Engineer: This site on APEX1, a DNA repair nuclease from flowering plants, presents strands rich in hydrophobic side chains. A binder has to satisfy their polar backbone edges while covering the greasy surfaces on either side.

The target sequence is: MKDLEKFKPVILTGDLNCAHQEIDIFNPAGNRRSAGFTDEERQSFESNFLLRGFVDTFRKQHPGVVAYTYWGYRHGGRKTNKGWRLDYFLVSESIADKVYDSYILPDVIGSDHCPIGLILNL

The starting minibinder, 88 residues long, is: NRLLRRLRRQEANLIRFIEMARGNRRIQRILRRILRRVRERIRRVERGEEEDEDEAEEAAGKQSLQRRGGEPAVVIEEEFAVIVFLAR

A model of the two together, with the target as the first chain:
């Protein structure tokens, strides 16, 4: 009981500027050297977050779903769905089972990013 | 009343979240369910039927929210927490 009070579970949200897996970016083969999808960045994402007890909530709940949070304005990225999943809700493993839904709202226009949401059942 | 003011803010945030989720009927349905619970609690407080302890606020104090590159908006009511983030 007292040990749990030392370490609060963490919810980390933000633009992490990295598409973690090939499913998280349009045309992964053509972007191997692109900023946000280099081997080094993806490995850093894994070592700094996933191996340190964080769970990618969207990917865990939707393992095969192609969805993006960012589209570059150049080349009509939104119209052709040339996107990247760069925005995440990562949570401590200890609260991963409390995630009711992790979702993306791609139809919200007005920025090159769209909103993301997290619903926890505490 | 501090509790009522907090609940009114949560209500306003949930309405905004539902509007943002216009393209996702499943998420809207979940958020409307939570909004109904918030509205029921507002009514109980207005009738003087509600005690002051807020388990949702206590639950929120047990998690740490960290953010990068944007501003989250948060609603916590009873057993649910809803967080929406948009990068700047």
């Amino acid at each position: 009981m007292k040990d749990l009070e030392k370490f609060k579970p963490v919810i980390l949200t933000g633009d992490l500027n990295c598409a973690h897996q090939e499913i998280d970016i349009f045309n992964p083969a053509g972007n191997r050297r692109s900023a946000g999808f280099t081997d080094e960045e993806r490995q850093s994402f894994e070592s700094n977050f996933l191996l340190r007890g964080f769970v990618d909530t969207f990917r865990k709940q939707h393992p095969g779903v192609v969805a993006y949070t960012y589209w570059g304005y150049r080349h009509g990225g939104r119209k052709t769905n040339k996107g990247w999943r760069l925005d995440y809700f990562l949570v401590s493993e200890s609260i991963a089972d409390k995630v009711y839904d992790s979702y993306i709202l791609p139809d919200v226009i007005g920025s090159d990013h769209c909103p993301i949401g997290l619903i926890l059942n505490l | 009343n501090r509790l009522l003011r907090r609940l009114r803010r949560q209500e306003a945030n949930l309405i905004r979240f539902i509007e943002m989720a216009r393209g996702n009927r499943r998420i809207q349905r979940i958020l409307r369910r939570i909004l109904r619970r918030v509205r029921e609690r507002i009514r109980r407080v207005e009738r003087g039927e509600e005690e002051d302890e807020d388990e949702a606020e206590e639950a929120a104090g047990k998690q740490s929210l960290q953010r990068r590159g944007g501003e989250p908006a948060v609603v916590i009511e009873e057993e649910f927490a809803v967080i929406v983030f948009l990068a700047r």

Analyst: The structures and binding effects are all computed, not measured, and may be mistaken. The binder's strand 1 pairs with target P9 to D15, and its strand 3 with target I116 to L120. Its first two helices lie over target Y100 to L105.

Engineer: Do S64->D in strand 1 and F85->W in strand 3 undermine what the starting binder does well?

Analyst: Yes, predicted binding falls sharply. D64 meets target K8 but lacks serine's backbone hydrogen bond to target P9. W85 keeps phenylalanine's contacts with target T13, G14 and I116 and adds D87, while binder L86 leaves target H113 and C114. The larger ring may displace its neighbor, though this mutant cannot separate the replacements. Neither is kept.

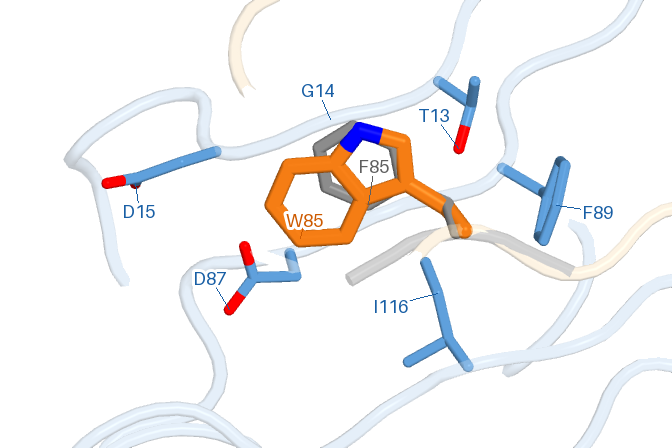
F85->W, with the old side chain gray, the new one orange, and target residues including T13, G14, D87 and I116 blue. The close-ups each come from a single predicted structure, whose polar contacts are dashed; some don't hold up in repeat predictions, and the text doesn't count them.

Engineer: True or false: S64->D with A81->L, in strand 3, would cost some binding.

Analyst: False; the mutant is predicted to gain binding and becomes the working design. Alanine touches only target L120, whereas leucine also reaches L122, plausibly burying more hydrophobic surface. D64 keeps the backbone pairing and adds target V10. Either replacement could be responsible.

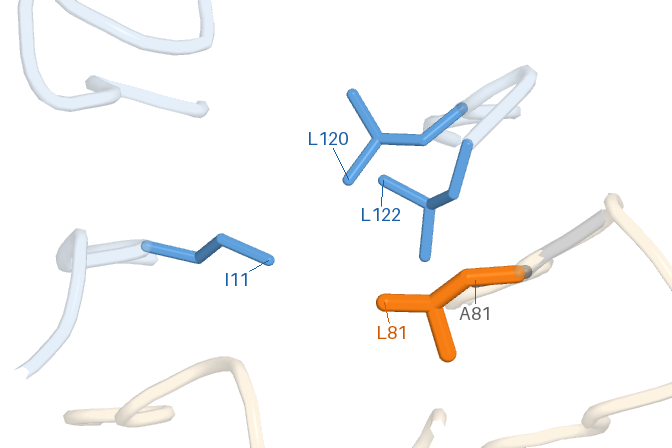
A81->L beside target I11, L120 and L122.

Engineer: What are Q66->G in strand 1 and L81->W likely to do to binding?

Analyst: Likely diminish it greatly, so both are dropped. Glycine keeps the backbone bonds to target I11 and T13 but loses glutamine's contact with V10, and its flexibility generally suits strands poorly. W81 touches target L120 and L122 just as leucine does, adding bulk without a new partner. The blame could lie with either.

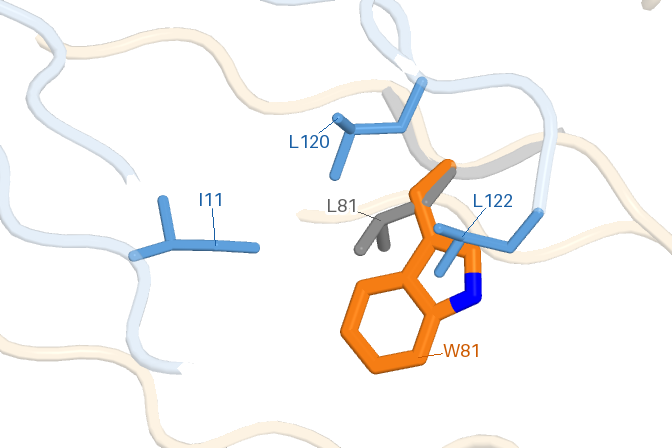
L81->W beside target I11, L120 and L122.

Engineer: With F85->W alone, is binding tightened or loosened?

Analyst: Greatly loosened, by the look of the prediction. The mutant has no reliably placed complex, so its contacts cannot be read. I infer that the space phenylalanine fills against target T13, G14 and I116 is a poor fit for an indole. F85 stays.

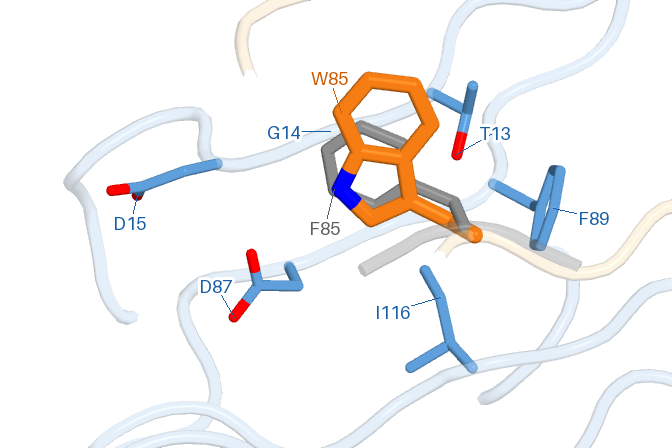
F85->W with target T13, G14, D87, F89 and I116.

Engineer: Do R22->L, in the loop after helix 1, and D64->P undermine the working design?

Analyst: Yes, severely in the prediction, and neither is kept. R22 only grazes target D107, and leucine finds no lasting partner. Proline trades target V10 for K8 and loses the backbone bond to target P9. It has no amide hydrogen to donate, which makes it the likelier culprit in a paired strand.

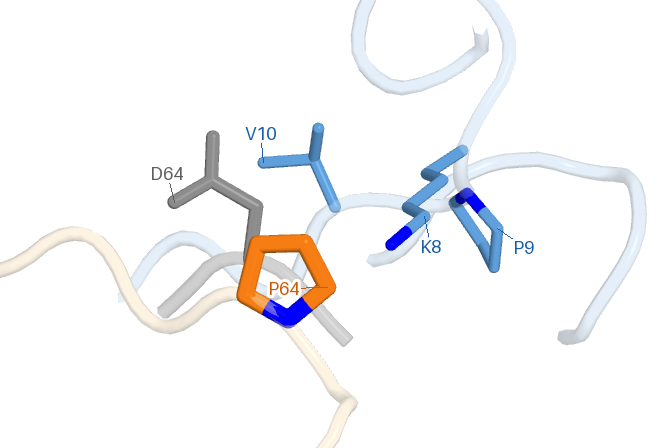
D64->P beside target K8, P9 and V10.

Engineer: True or false: Q63->L, in the loop before strand 1, would cost binding.

Analyst: False; modelled binding improves, and L63 joins the working design. Glutamine lies against target I11, while leucine settles among target P9, I95 and L122. Those are all nonpolar, so a hydrocarbon side chain probably suits the area better than an amide that must shed water.

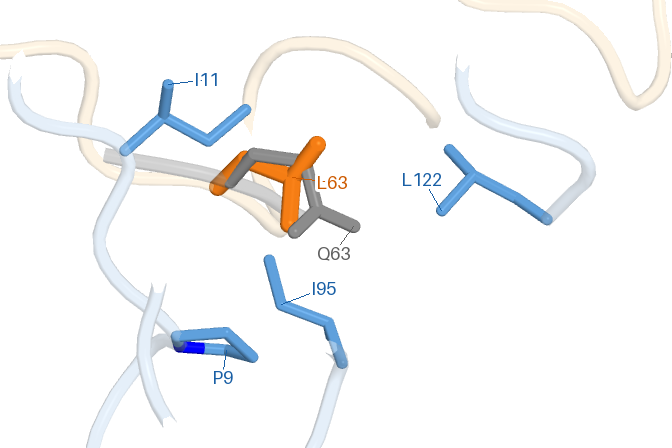
Q63->L among target P9, I11, I95 and L122.

Engineer: What's F80->H with F85->W, both in strand 3, likely to do?

Analyst: Likely diminish binding a great deal, so both phenylalanines stay. H80 gives up the contact with target N121 and makes a backbone bond to L122. W85 leaves target T13, G14 and I116 for Y103, L105 and P115, and binder L86 again loses target H113 and C114. That suggests the strand sits differently to accommodate tryptophan.

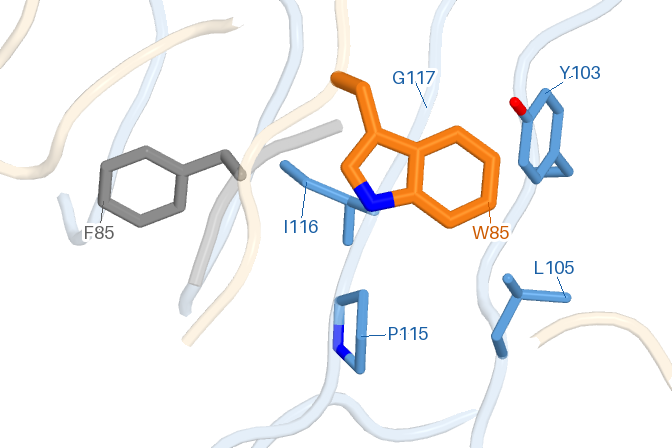
F85->W, with the old binder laid onto the new pose, near target Y103, L105 and P115.

Engineer: With R26->W in helix 2, is binding tightened or loosened?

Analyst: Loosened by a wide margin, as computed, so R26 stays. Arginine forms a salt bridge with target D101. Tryptophan cannot supply that charge and holds no steady contact, and binder L86 also slips off target H113. Losing the charge pair is the simplest explanation.

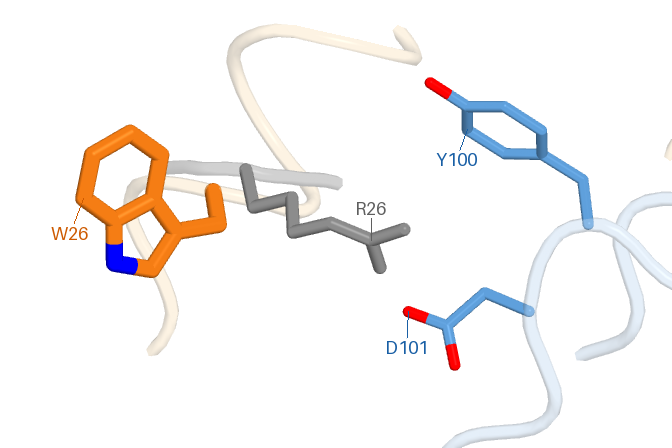
R26->W near target Y100 and D101.

Engineer: Do D64->E and R68->Y undermine what strand 1 already does well?

Analyst: No, the mutant is predicted to keep pace, though it is not adopted. E64 loses target V10, while Y68 adds target L12 to arginine's contact with L16. Both positions keep their backbone bonds, which may matter more here than the side chains do.

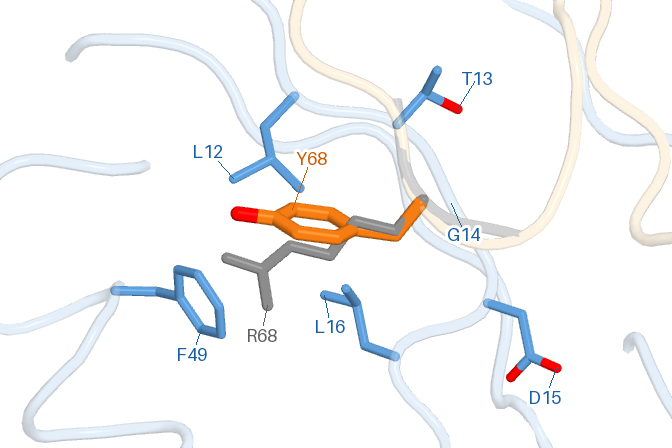
R68->Y beside target L12, T13, D15 and L16.

Engineer: True or false: I30->L in helix 2 with E77->D, in the loop before strand 3, would cost binding.

Analyst: False; a gain is predicted, and both enter the working design. L30 keeps target Y100 and adds I119, while D77 brushes target L122, where glutamate has no stable partner. Binder I27 also gains target I119, and binder F80 gains target Y100. A snugger hydrophobic cluster is plausible, but neither replacement is tested alone.

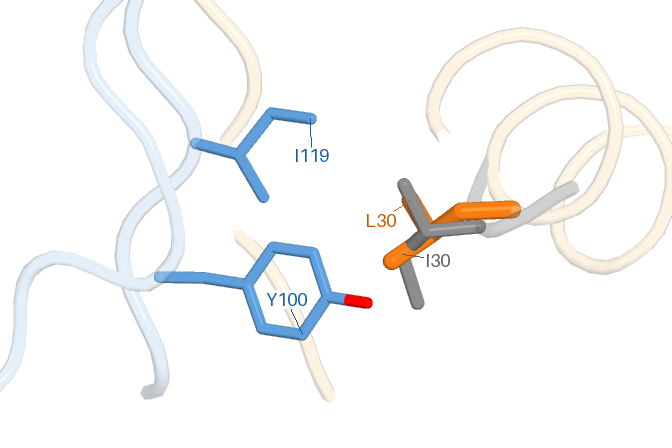
I30->L beside target Y100 and I119.

Engineer: What's M20->L in helix 1 likely to do to binding?

Analyst: Likely nothing, and M20 stays. Methionine spans target L105 and V108, whereas leucine touches only V108. Partial cover of this nonpolar patch appears to be enough.

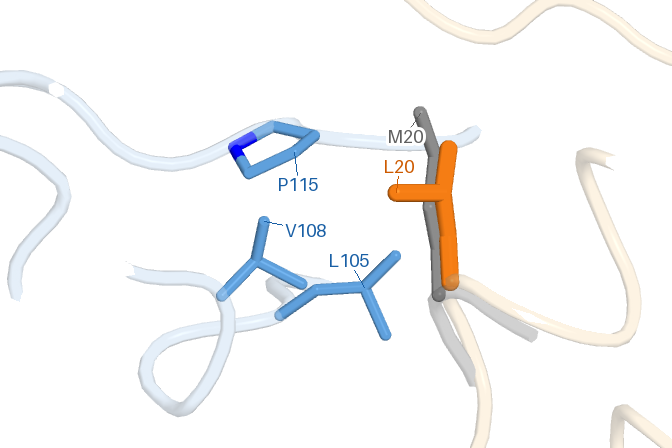
M20->L near target L105, V108 and P115.

Engineer: With L65->Y in strand 1, is binding tightened or loosened?

Analyst: Seemingly neither, in the prediction, so L65 remains. Either side chain rests against target I11, suggesting room for a ring. Binder I83 picks up target L118 and binder A87 picks up target D15, with no evident benefit.

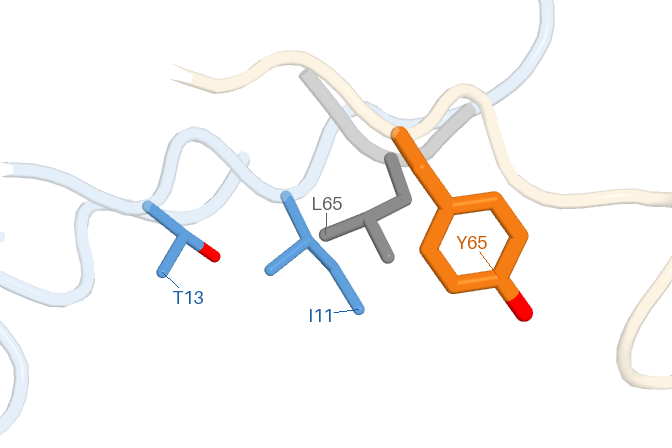
L65->Y beside target I11 and T13.

Engineer: Do D77->E and F80->V undermine the working design?

Analyst: Yes, expected binding drops steeply, and both are discarded. F80 lies across target Y100, I119 and N121, whereas the smaller valine only skims I119, L120 and N121. E77 loses a faint touch on target L122. I suspect the missing ring, although the mutant also reverses part of the previous improvement.

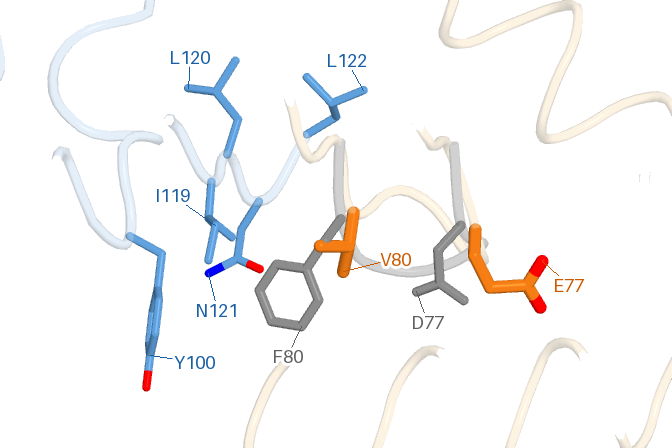
F80->V and D77->E near target Y100, I119, N121 and L122.

Engineer: True or false: L63->I with I83->L, in strand 3, would cost binding.

Analyst: False; predicted binding is retained, with no gain to carry forward. I63 exchanges target P9 and I95 for I11. L83 keeps target I11 and F89 and adds side-chain contact with L118. Position 63 may need nonpolar character more than particular partners, unless the two replacements offset each other.

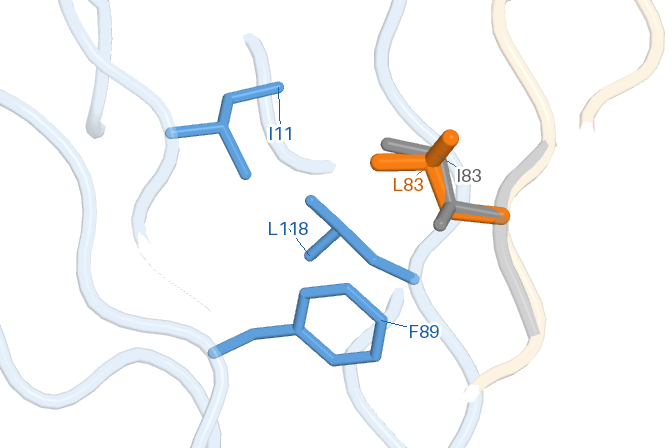
I83->L among target I11, F89 and L118.

Engineer: What are L30->F and Q66->L likely to do?

Analyst: Likely nothing to binding, so neither is adopted. F30 covers target Y100 and I119 as leucine does. L66 preserves glutamine's contacts with target V10 and L12 and its backbone pairing, so the side-chain amide seems dispensable. Elsewhere, binder D64 gains a salt bridge to target K8, while the helices lose some contact with target L105 and I119.

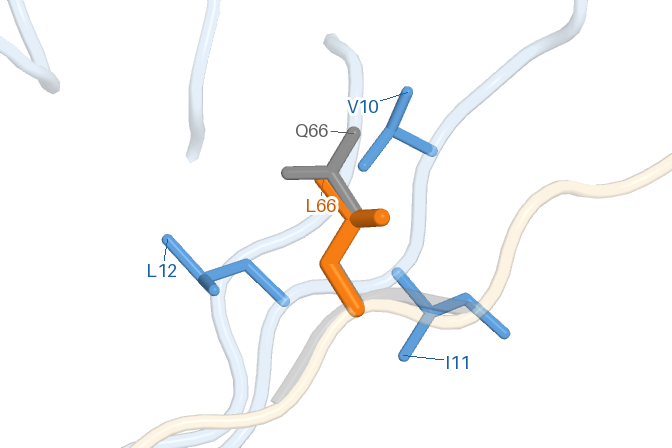
Q66->L beside target V10, I11 and L12.

Engineer: With the loop replacements D77->N and E78->F, is binding tightened or loosened?

Analyst: Much loosened, going by the prediction, and both are rejected. No dependable binding arrangement emerges. The original residues merely graze target L122, so their contacts do not explain the loss. Removing both negative charges and adding a ring might alter the loop that leads into strand 3.

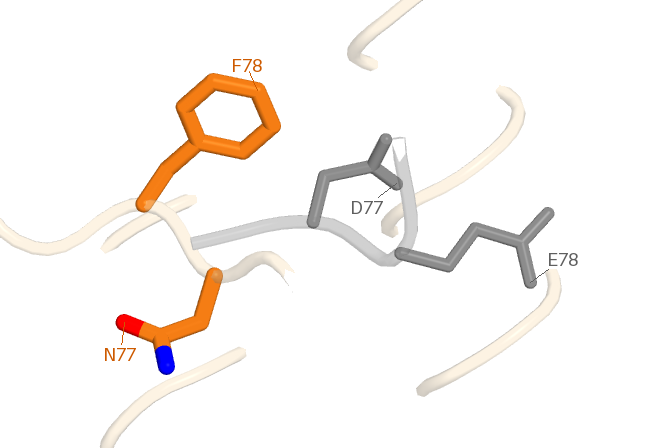
D77->N and E78->F, with the mutant laid onto the earlier design's pose and no target residue close enough to draw.

Engineer: Does D64->Q with I83->L undermine the working design?

Analyst: No, modelled binding keeps pace, and the working design stands. Q64 loses target V10 but keeps K8 and the backbone bonds to P9 and I11, so a negative charge seems unnecessary there. L83 again adds target L118 without a clear advantage.

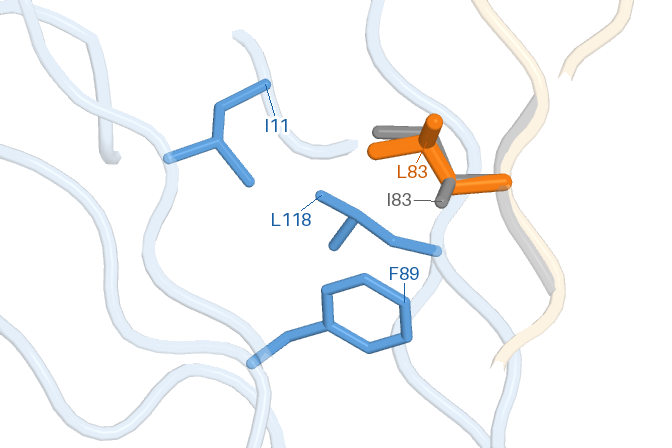
I83->L with target I11, F89 and L118.

Engineer: True or false: R22->Y with L81->I would cost binding.

Analyst: False; binding is expected to hold level, and neither is carried forward. Position 22 has no lasting target contact with either side chain. I81 loses side-chain contact with target L120 but keeps the backbone bond to it and still reaches L122, which apparently suffices.

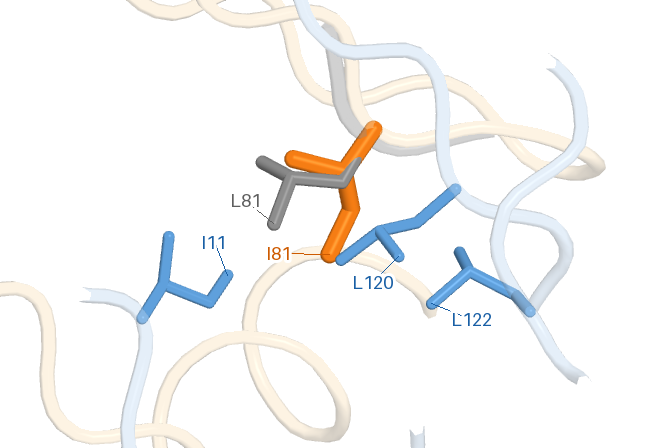
L81->I beside target I11, L120 and L122.

Engineer: What are E79->Y, just before strand 3, and V84->R, within it, likely to do?

Analyst: Likely diminish binding heavily, so neither is kept. Y79 retains the backbone bond to target L122 and adds one to N121. Valine lightly touches target Y103, P115, I116 and G117, whereas arginine leans on P115. Meanwhile binder M20 loses target L105 and V108, and binder I27 loses target D101. A long, charged side chain may push the helices aside, though its effect is not isolated.

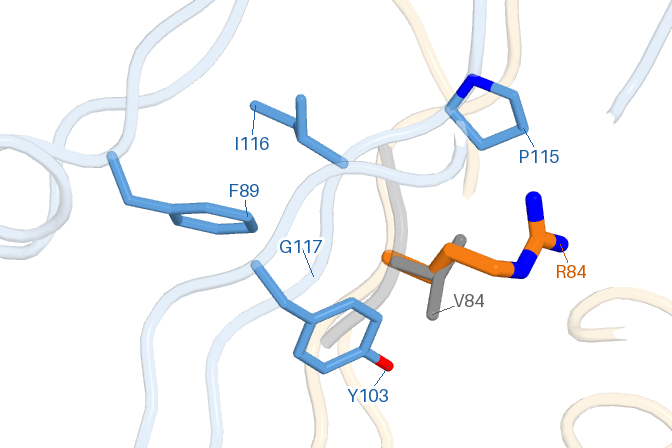
V84->R near target Y103, P115, I116 and G117.

Engineer: Which design comes out best overall?

Analyst: The one carrying I30->L, Q63->L, S64->D, E77->D and A81->L, which is predicted to bind far better than the start.

Its sequence is: NRLLRRLRRQEANLIRFIEMARGNRRIQRLLRRILRRVRERIRRVERGEEEDEDEAEEAAGKLDLQRRGGEPAVVIDEEFLVIVFLAR

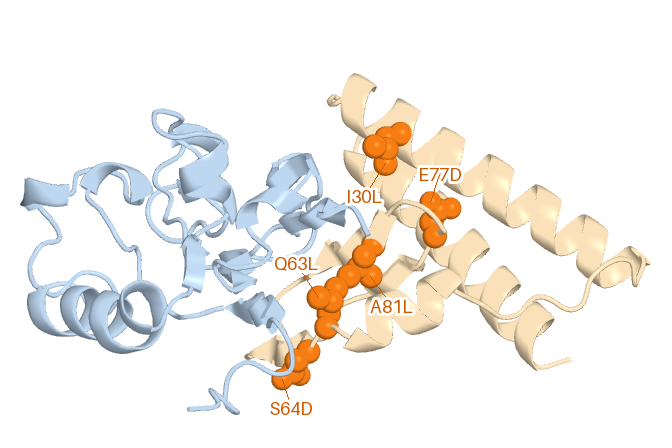
The whole final complex, with the target pale blue, the binder pale orange and side chains that differ from the start as orange spheres.

Engineer: What does this target want from a binder?

Analyst: The predictions favor backbone pairing along both target strands, through binder positions 64, 66 and 68 on one side and 79, 81, 83 and 85 on the other. Around that pairing they favor medium-sized hydrophobic side chains, with leucine or isoleucine at 63, 81 and 83. They also favor phenylalanine at 85 against target T13, G14 and I116, and phenylalanine at 80 joining leucine or phenylalanine at 30 over target Y100 and I119. Arginine at 26 supplies the charge opposite target D101. Binder positions 20, 64, 65, 66 and 68 tolerate some variety.

The clearest things to avoid are tryptophan at 85 and tryptophan at 26, since each alone sharply lowers predicted binding. With less certainty, because the replacements come in pairs, the predictions disfavor proline or glycine in strand 1, tryptophan at 81, a small side chain at 80, arginine at 84, and removing the acidic residues at 77 and 78.